User: The target is a bacterial DAHP synthase ferredoxin-like domain-containing protein.
Target sequence: MLIIMKKSADESAQVHIKEYLINRNFDIHQSTGANRVIIGVIGDTEKLEPADLEAMPGVLQVIRINKEE
Starting minibinder: SLKKYAIMMEREFSKASKLIEEAKPEPSDDEEDALLAMSPEDIRNIAFDFLNQAKAAPPKHQAEIAMFGVALLRASIMLAERYLARLNQ

A model of the two together, with the target as the first chain:
């Protein structure tokens, strides 16, 4: 699962989404480009609802990686 | 290997990105697809940063982390191809 942060997202928004995921026993890996942050999520991501994550401050879009293909 | 596959995906992404830029799309924060709102340079740099992180990760996670980079490039190519197909209709 990939989480794309808004260009306007500050560090507070990034910490919030990371803590949400860590508290639910997911592993996270972040990559920061010039204008965007993308968070990779490892774990039982089928338990996560993309709409709930997209409602969090600073989250632009959630992309599922299709594991069943 | 995933590294070789990611390099192939980056080449395809570069081709698709050039075609989009030639059609002169106006990127916007209101884009329904966030990857179309990102610069091609950011997408490439982030994708390969995930591949680099995979090298330093525990073996049990290396493939999954590398797949973040590969999946990012693949999704970007698919969106670019869909956009270009709409222009030809």
């Amino acid at each position: 699962m990939l989480i794309i942060m808004k260009k306007s997202a500050d560090e507070s928004a990034q910490v919030h989404i990371k803590e949400y995921l860590i508290n639910r026993n997911f592993d996270i890996h972040q990559s920061t480009g010039a204008n965007r942050v993308i968070i990779g999520v490892i774990g039982d991501t089928e338990k996560l609802e993309p709409a709930d994550l997209e409602a969090m401050p600073g989250v632009l879009q959630v992309i599922r990686i299709n594991k069943e293909e | 290997s995933l590294k070789k596959y990611a390099i192939m995906m980056e080449r395809e992404f570069s081709k698709a990105s050039k075609l989009i830029e030639e059609a002169k799309p106006e990127p916007s924060d209101d884009e329904e697809d966030a990857l179309l709102a990102m610069s091609p340079e950011d997408i490439r740099n982030i994708a390969f940063d995930f591949l680099n992180q995979a090298k330093a990760a525990p073996p049990k996670h290396q493939a999954e982390i590398a797949m973040f980079g590969v999946a990012l490039l693949r999704a970007s190519i698919m969106l670019a191809e869909r956009y270009l197909a709409r222009l030809n209709q």

Advisor: All structures and outcomes here are computed predictions, untested by experiment.

User: How do the binder changes F50L and F68V affect the thermodynamic favourability of binding?

Advisor: It is predicted to drop sharply, so the starting design remains the running best. F50, in helix 3, covers the target's H29, Q30, S31 and I38, but leucine reaches only H29 and S31. In helix 4, valine loses F68's contacts with the target's H29, V41 and I42, and the binder shifts. The smaller side chains probably cannot fill the space against these strands, though their separate effects are unknown.

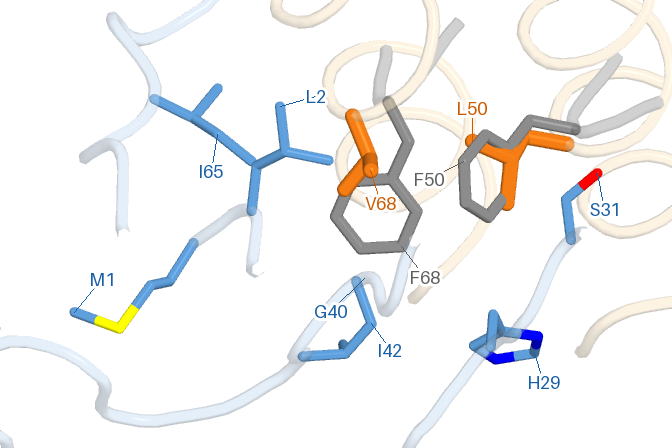
F68V and F50L near target L2, H29, S31 and I42, with old side chains gray, new ones orange and target residues blue. These views use one predicted model apiece and draw its polar contacts as dashes; some don't hold up in repeat predictions, and the text doesn't count them.

User: If a mutant with L35Y and D49G were built, would it beat the running best?

Advisor: Probably not; the two are predicted to be even, and neither change is kept. In helix 2, tyrosine rests on the target's I4 and I63 just as leucine does. Glycine in helix 3 gives up D49's hydrogen bond to target S31, which suggests that this bond is dispensable, unless tyrosine compensates.

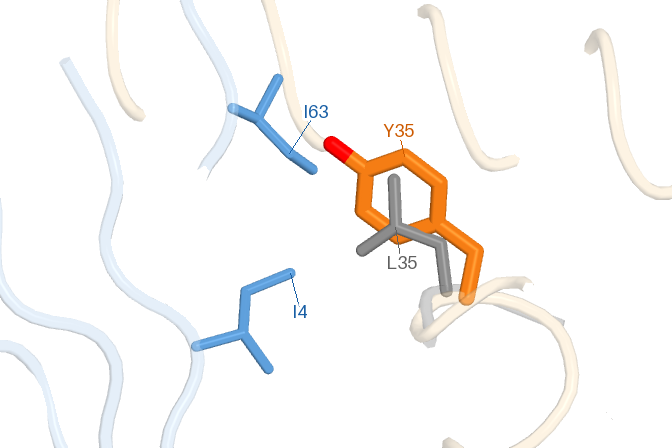
L35Y beside target I4 and I63.

User: Do D42Y and D49Y together give a gain of affinity?

Advisor: No, predicted affinity is greatly reduced. In the running best, these helix 3 aspartates form hydrogen bonds, D42 to the target's loop backbone at A34 and N35, and D49 to its S31. Bulky rings may not fit these polar sites, but the mutant has no reliable modelled placement, so its contacts cannot be read.

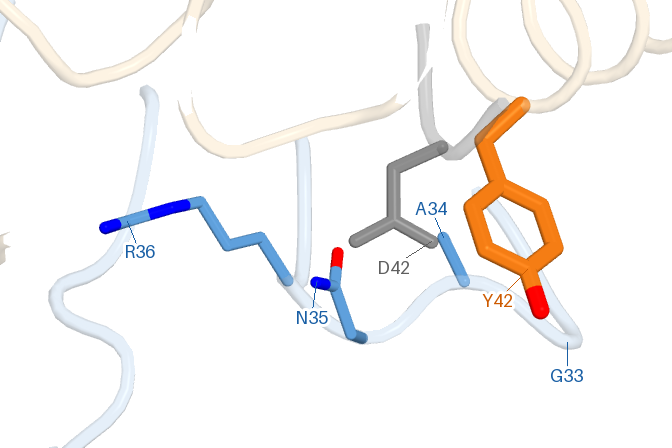
D42Y by the target loop of G33, A34, N35 and R36.

User: Is H61K deleterious to binding?

Advisor: No, it is predicted to be neutral, and it is not kept. This helix 4 histidine lies against target I42, whereas lysine forms a salt bridge with target D27. One interaction seems to offset the other.

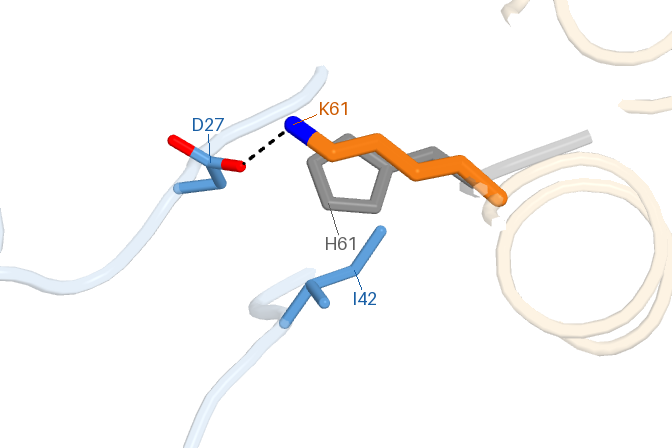
H61K with target D27 and I42.

User: Tighter or looser binding after L72F?

Advisor: Tighter, by prediction, and this mutant becomes the running best. In helix 4, leucine touches only target I38, while phenylalanine also reaches I4, plausibly filling the hydrophobic surface better. Helix 2 changes its contacts too. The binder's A34 leaves the target's I4, L60 and Q61, and its E31 now meets target K6 and hydrogen-bonds to the backbone of K7 and S8.

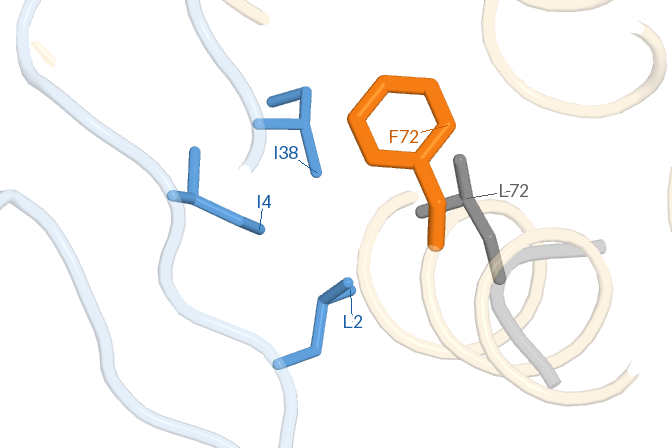
L72F against target L2, I4 and I38.

User: What does E31K do to the favourability of binding?

Advisor: It goes down in the prediction. Besides holding the target's K6–S8 loop, the binder's E31 forms a salt bridge with target R36. Lysine abandons this positively charged patch, probably repelled, for target E54 and L60. The binder's D29 takes over bonds to K7 and R36, evidently without making up the loss.

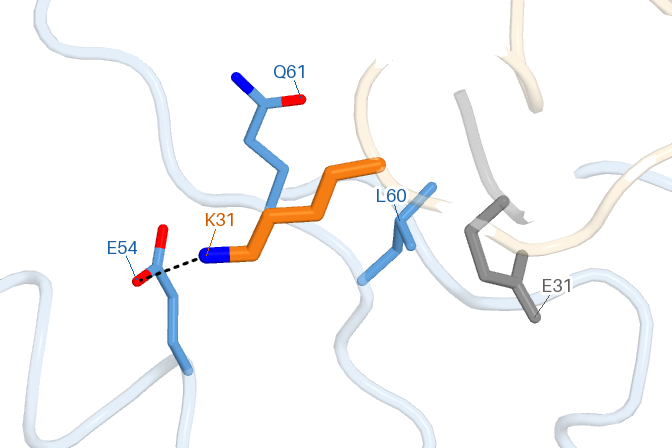
E31K near target E54, L60 and Q61, with the old binder laid onto the new pose.

User: Would a mutant carrying E31V and R82F outdo the running best?

Advisor: Probably not; it is expected to fall far short. Valine cannot accept the hydrogen bonds that glutamate takes from the target loop, and it ends up against target Q61 as the binder shifts. Position 82, in helix 4, has no lasting target contact with either side chain. That points toward E31V, although an indirect effect of R82F remains possible.

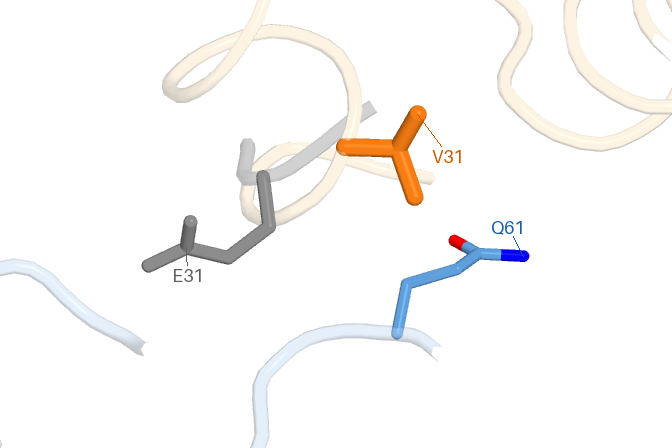
E31V next to target Q61, with the old binder overlaid on the new pose.

User: Are K18E and M38E a gain-of-affinity pair?

Advisor: Yes, predicted affinity improves, and both join L72F in the running best. M38, in the loop between helices 2 and 3, touches target A34. Glutamate instead lies against target N35 and forms a salt bridge with R36, which E31 relinquishes. Position 18, in helix 1, stays off the interface. Both changes make the binder more negative, which may suit this basic patch, but neither is tested alone.

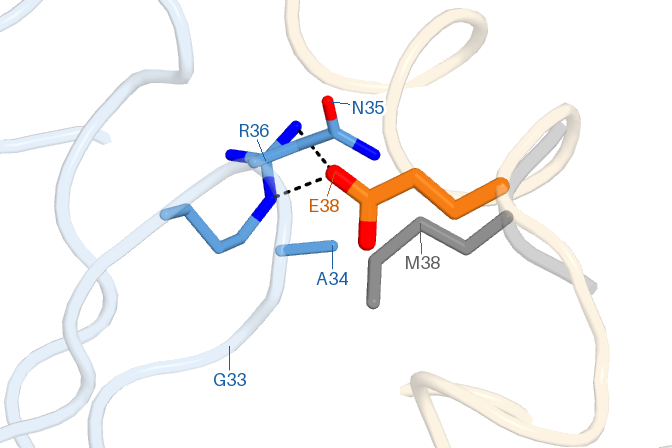
M38E among target G33, A34, N35 and R36.

User: Does H61R harm binding?

Advisor: No, it is modelled as neutral, and histidine stays. Like lysine, arginine exchanges the contact with target I42 for a salt bridge to D27. The binder's I65 also loses I42, while its F72 gains target L2. Again, pairing with D27 brings no apparent net benefit.

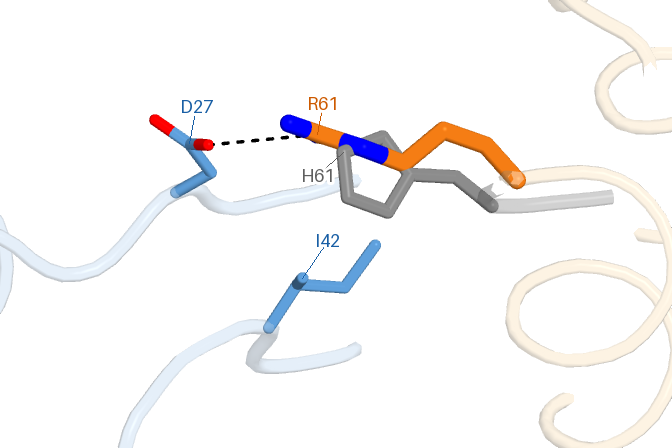
H61R with target D27 and I42.

User: Is binding tighter or looser with E32M and Q53E?

Advisor: Much looser, according to the prediction. Q53, in helix 3, hydrogen-bonds to target H29 and the backbone of Q30. Glutamate keeps the H29 bond but loses the backbone one, perhaps because it lacks the amide's donor group. In helix 2, E32 only grazes target L60 and methionine makes no stable contact, yet neighbouring E31 loses its hold on the K6–S8 loop. Either change could be responsible.

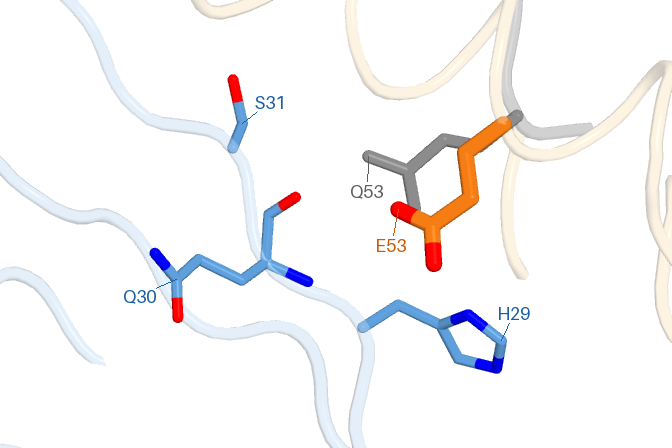
Q53E alongside target H29, Q30 and S31.

User: How does the favourability of binding respond to E31V with E32Q?

Advisor: The computed favourability falls steeply. Valine leaves the target's K6–S8 loop for I63, glutamine has no persistent contact, and the binder shifts. Both mutants containing E31V also lose the backbone hydrogen bond between binder I46 and target S31, suggesting that E31 helps position the whole binder.

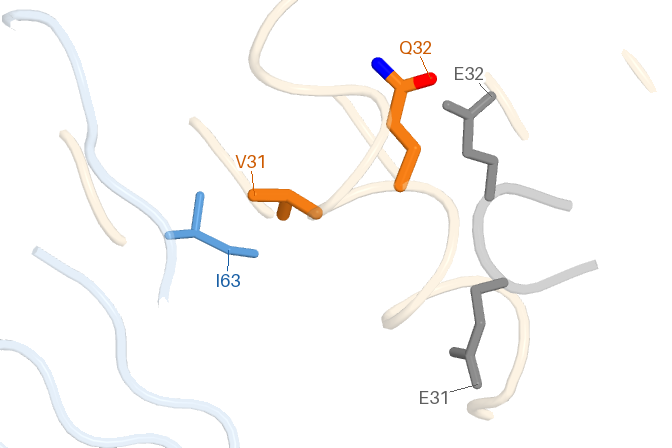
E31V and E32Q with target I63, the old binder superimposed on the new pose.

User: If built, would a mutant with A16L and I46H bind better than the running best?

Advisor: Most likely, yes, going by the prediction, and both changes are carried forward. In helix 3, I46 touches target G33 and I38 and bonds to S31 through the backbone. Histidine keeps I38, hydrogen-bonds to S31 and lies against S31 and T32, while binder D42 gains a hydrogen bond to target N35. A polar ring plausibly suits this partly polar strand. L16, in helix 1, has no regular target contact, but its contribution cannot be separated.

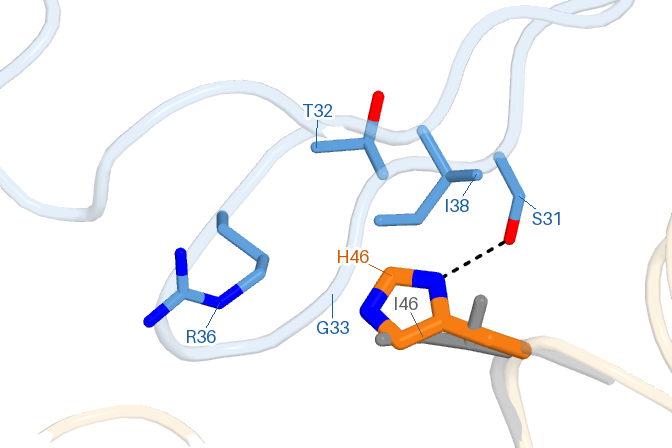
I46H near target S31, T32, G33 and I38.

User: Do F68M and F72I raise affinity?

Advisor: No, they reduce predicted affinity. Methionine retains most of F68's partners but loses target H29, and isoleucine keeps target L2 and I38 but misses I4. As with the earlier leucine at 72, a side chain can be hydrophobic and still fall short of I4. The breadth of the rings seems to matter.

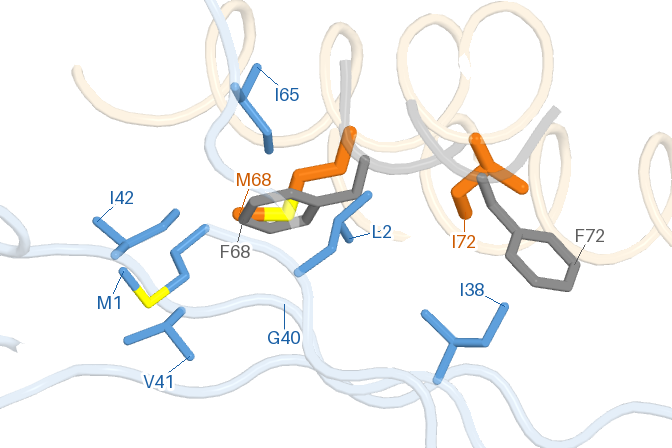
F68M and F72I over target L2, I38, V41, I42 and I65.

User: Is the combination of H46F and F50M deleterious?

Advisor: Yes, it is predicted to be severely so. Phenylalanine at 46 still touches target S31 and I38 but cannot supply histidine's side-chain hydrogen bond. Methionine at 50 loses target L2 and I38 and only brushes H29, Q30 and S31. Both mutants that replace F50 fare much worse, hinting that its ring is important, though each has a second change.

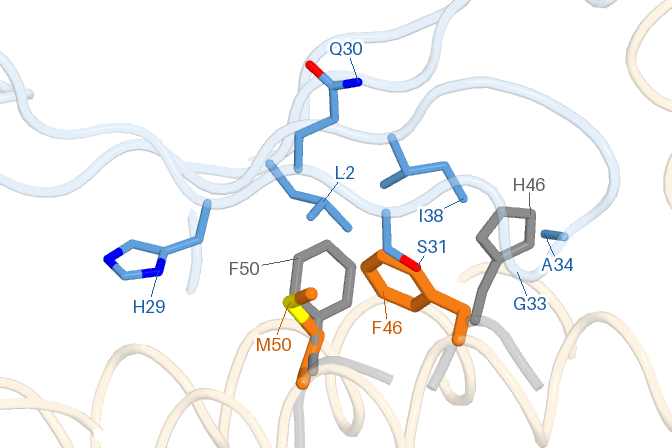
H46F and F50M by target L2, H29, Q30, S31 and I38.

User: Tighter or looser with L35K and E38K?

Advisor: Looser, as modelled. In the running best, L35 leans on target R36 and E38 forms a salt bridge with it. K35 hardly reaches target K7 and R36, and K38 has no sustained contact. The binder's E32 picks up R36, but E31 lets go of the K6–S8 loop. Like charges probably repel here.

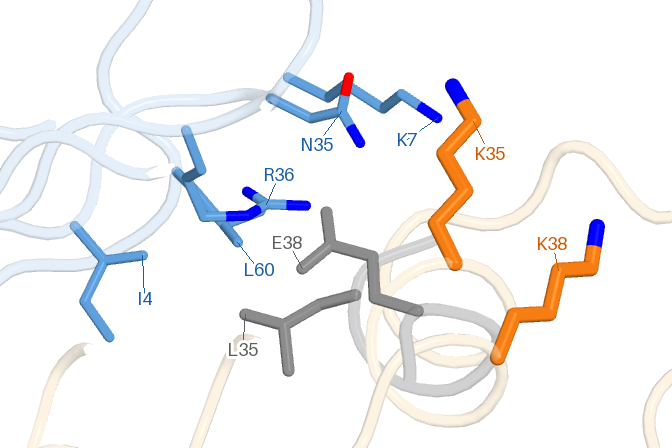
E38K and L35K near target K7, N35 and R36.

User: How does E31R affect the favourability of binding?

Advisor: It is predicted to go down. Arginine loses glutamate's contact with target K6 and its hydrogen bonds to K7 and S8, and merely skims L60. Like E31K, this single change suggests that the loop favours a negatively charged hydrogen-bond acceptor.

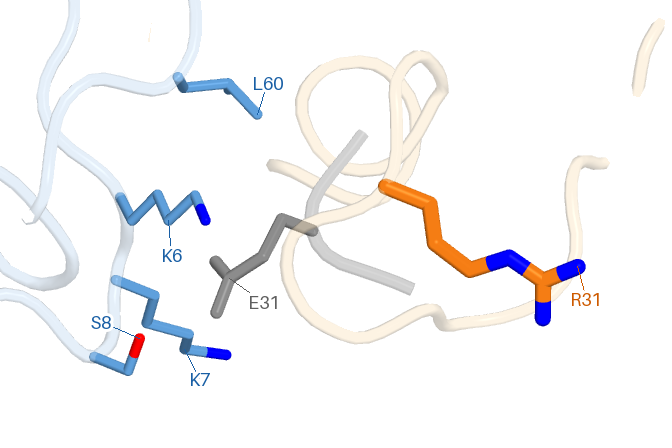
E31R with target K6, K7, S8 and L60.

User: Would a mutant with Q53N and A71P beat the running best?

Advisor: Probably not; predicted binding is far weaker, with no dependable placement on the target. Asparagine may be too short for Q53's hydrogen bonds to target H29 and Q30. A71 sits against target I65, and proline there could distort helix 4 between F68 and F72. Both explanations are inferences from general chemistry.

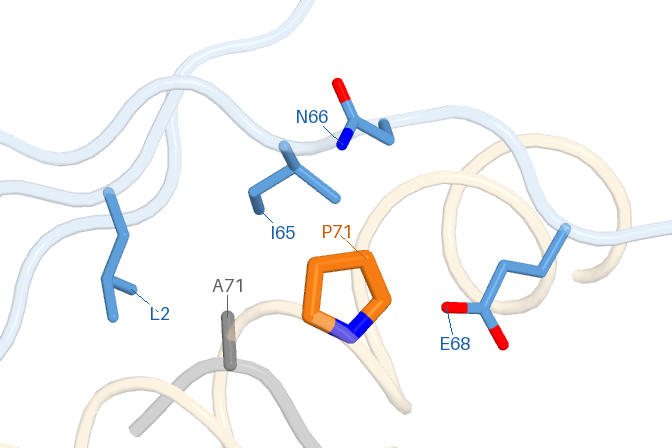
A71P near target L2, I65, N66 and E68, with the mutant laid onto the earlier design's pose.

User: Do I65Q and M67Q, both in helix 4, improve affinity?

Advisor: No, the expected affinity is lower. Q65 keeps isoleucine's contacts with target H29 and I42 and adds a hydrogen bond to H29, while Q67 touches target I65 as methionine does. However, binder F50 loses H29 and H61 loses I42. Placing polar amides against the target's isoleucines may cost more than the new bond returns.

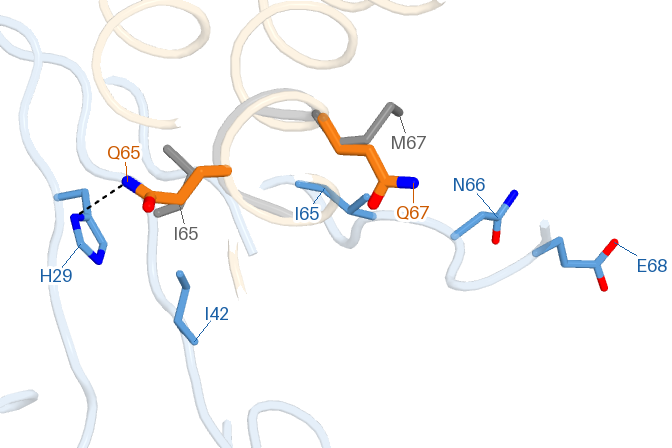
I65Q and M67Q beside target H29, I42 and I65.

User: Which design comes out best overall?

Advisor: The one carrying A16L, K18E, M38E, I46H and L72F. It is predicted to bind far better than the starting design, with a confidently modelled interface.
Its sequence: SLKKYAIMMEREFSKLSELIEEAKPEPSDDEEDALLAESPEDIRNHAFDFLNQAKAAPPKHQAEIAMFGVAFLRASIMLAERYLARLNQ

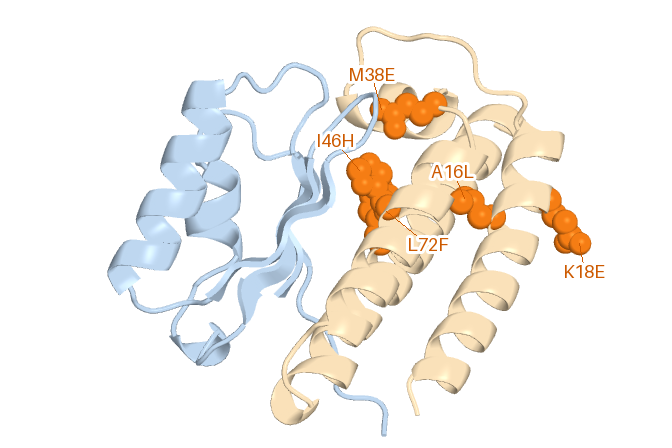
The whole final complex, with the target pale blue, the binder pale orange and side chains that differ from the start as orange spheres.

User: What does this target want from a binder?

Advisor: The predictions favour aromatic rings at binder positions 50, 68 and 72, covering the target's strands around L2, I4, H29, I38 and I42, with hydrophobic neighbours at 65 and 67.

Around that core, they favour glutamates at binder 31 and 38, facing the target's K6–S8 loop and R36. They also favour hydrogen-bonding side chains: D42 for target N35, H46 for S31, and Q53 for H29 and Q30. Position 61 accepts histidine, lysine or arginine, and tyrosine at 35 with glycine at 49 is tolerated in the starting design.

They disfavour shrinking the core rings, putting valine at 31, or bringing positive charge toward the target's K6, K7 and R36. Tyrosines at 42 and 49 and proline within helix 4 also look risky, although these, like many of the changes, are seen only in pairs.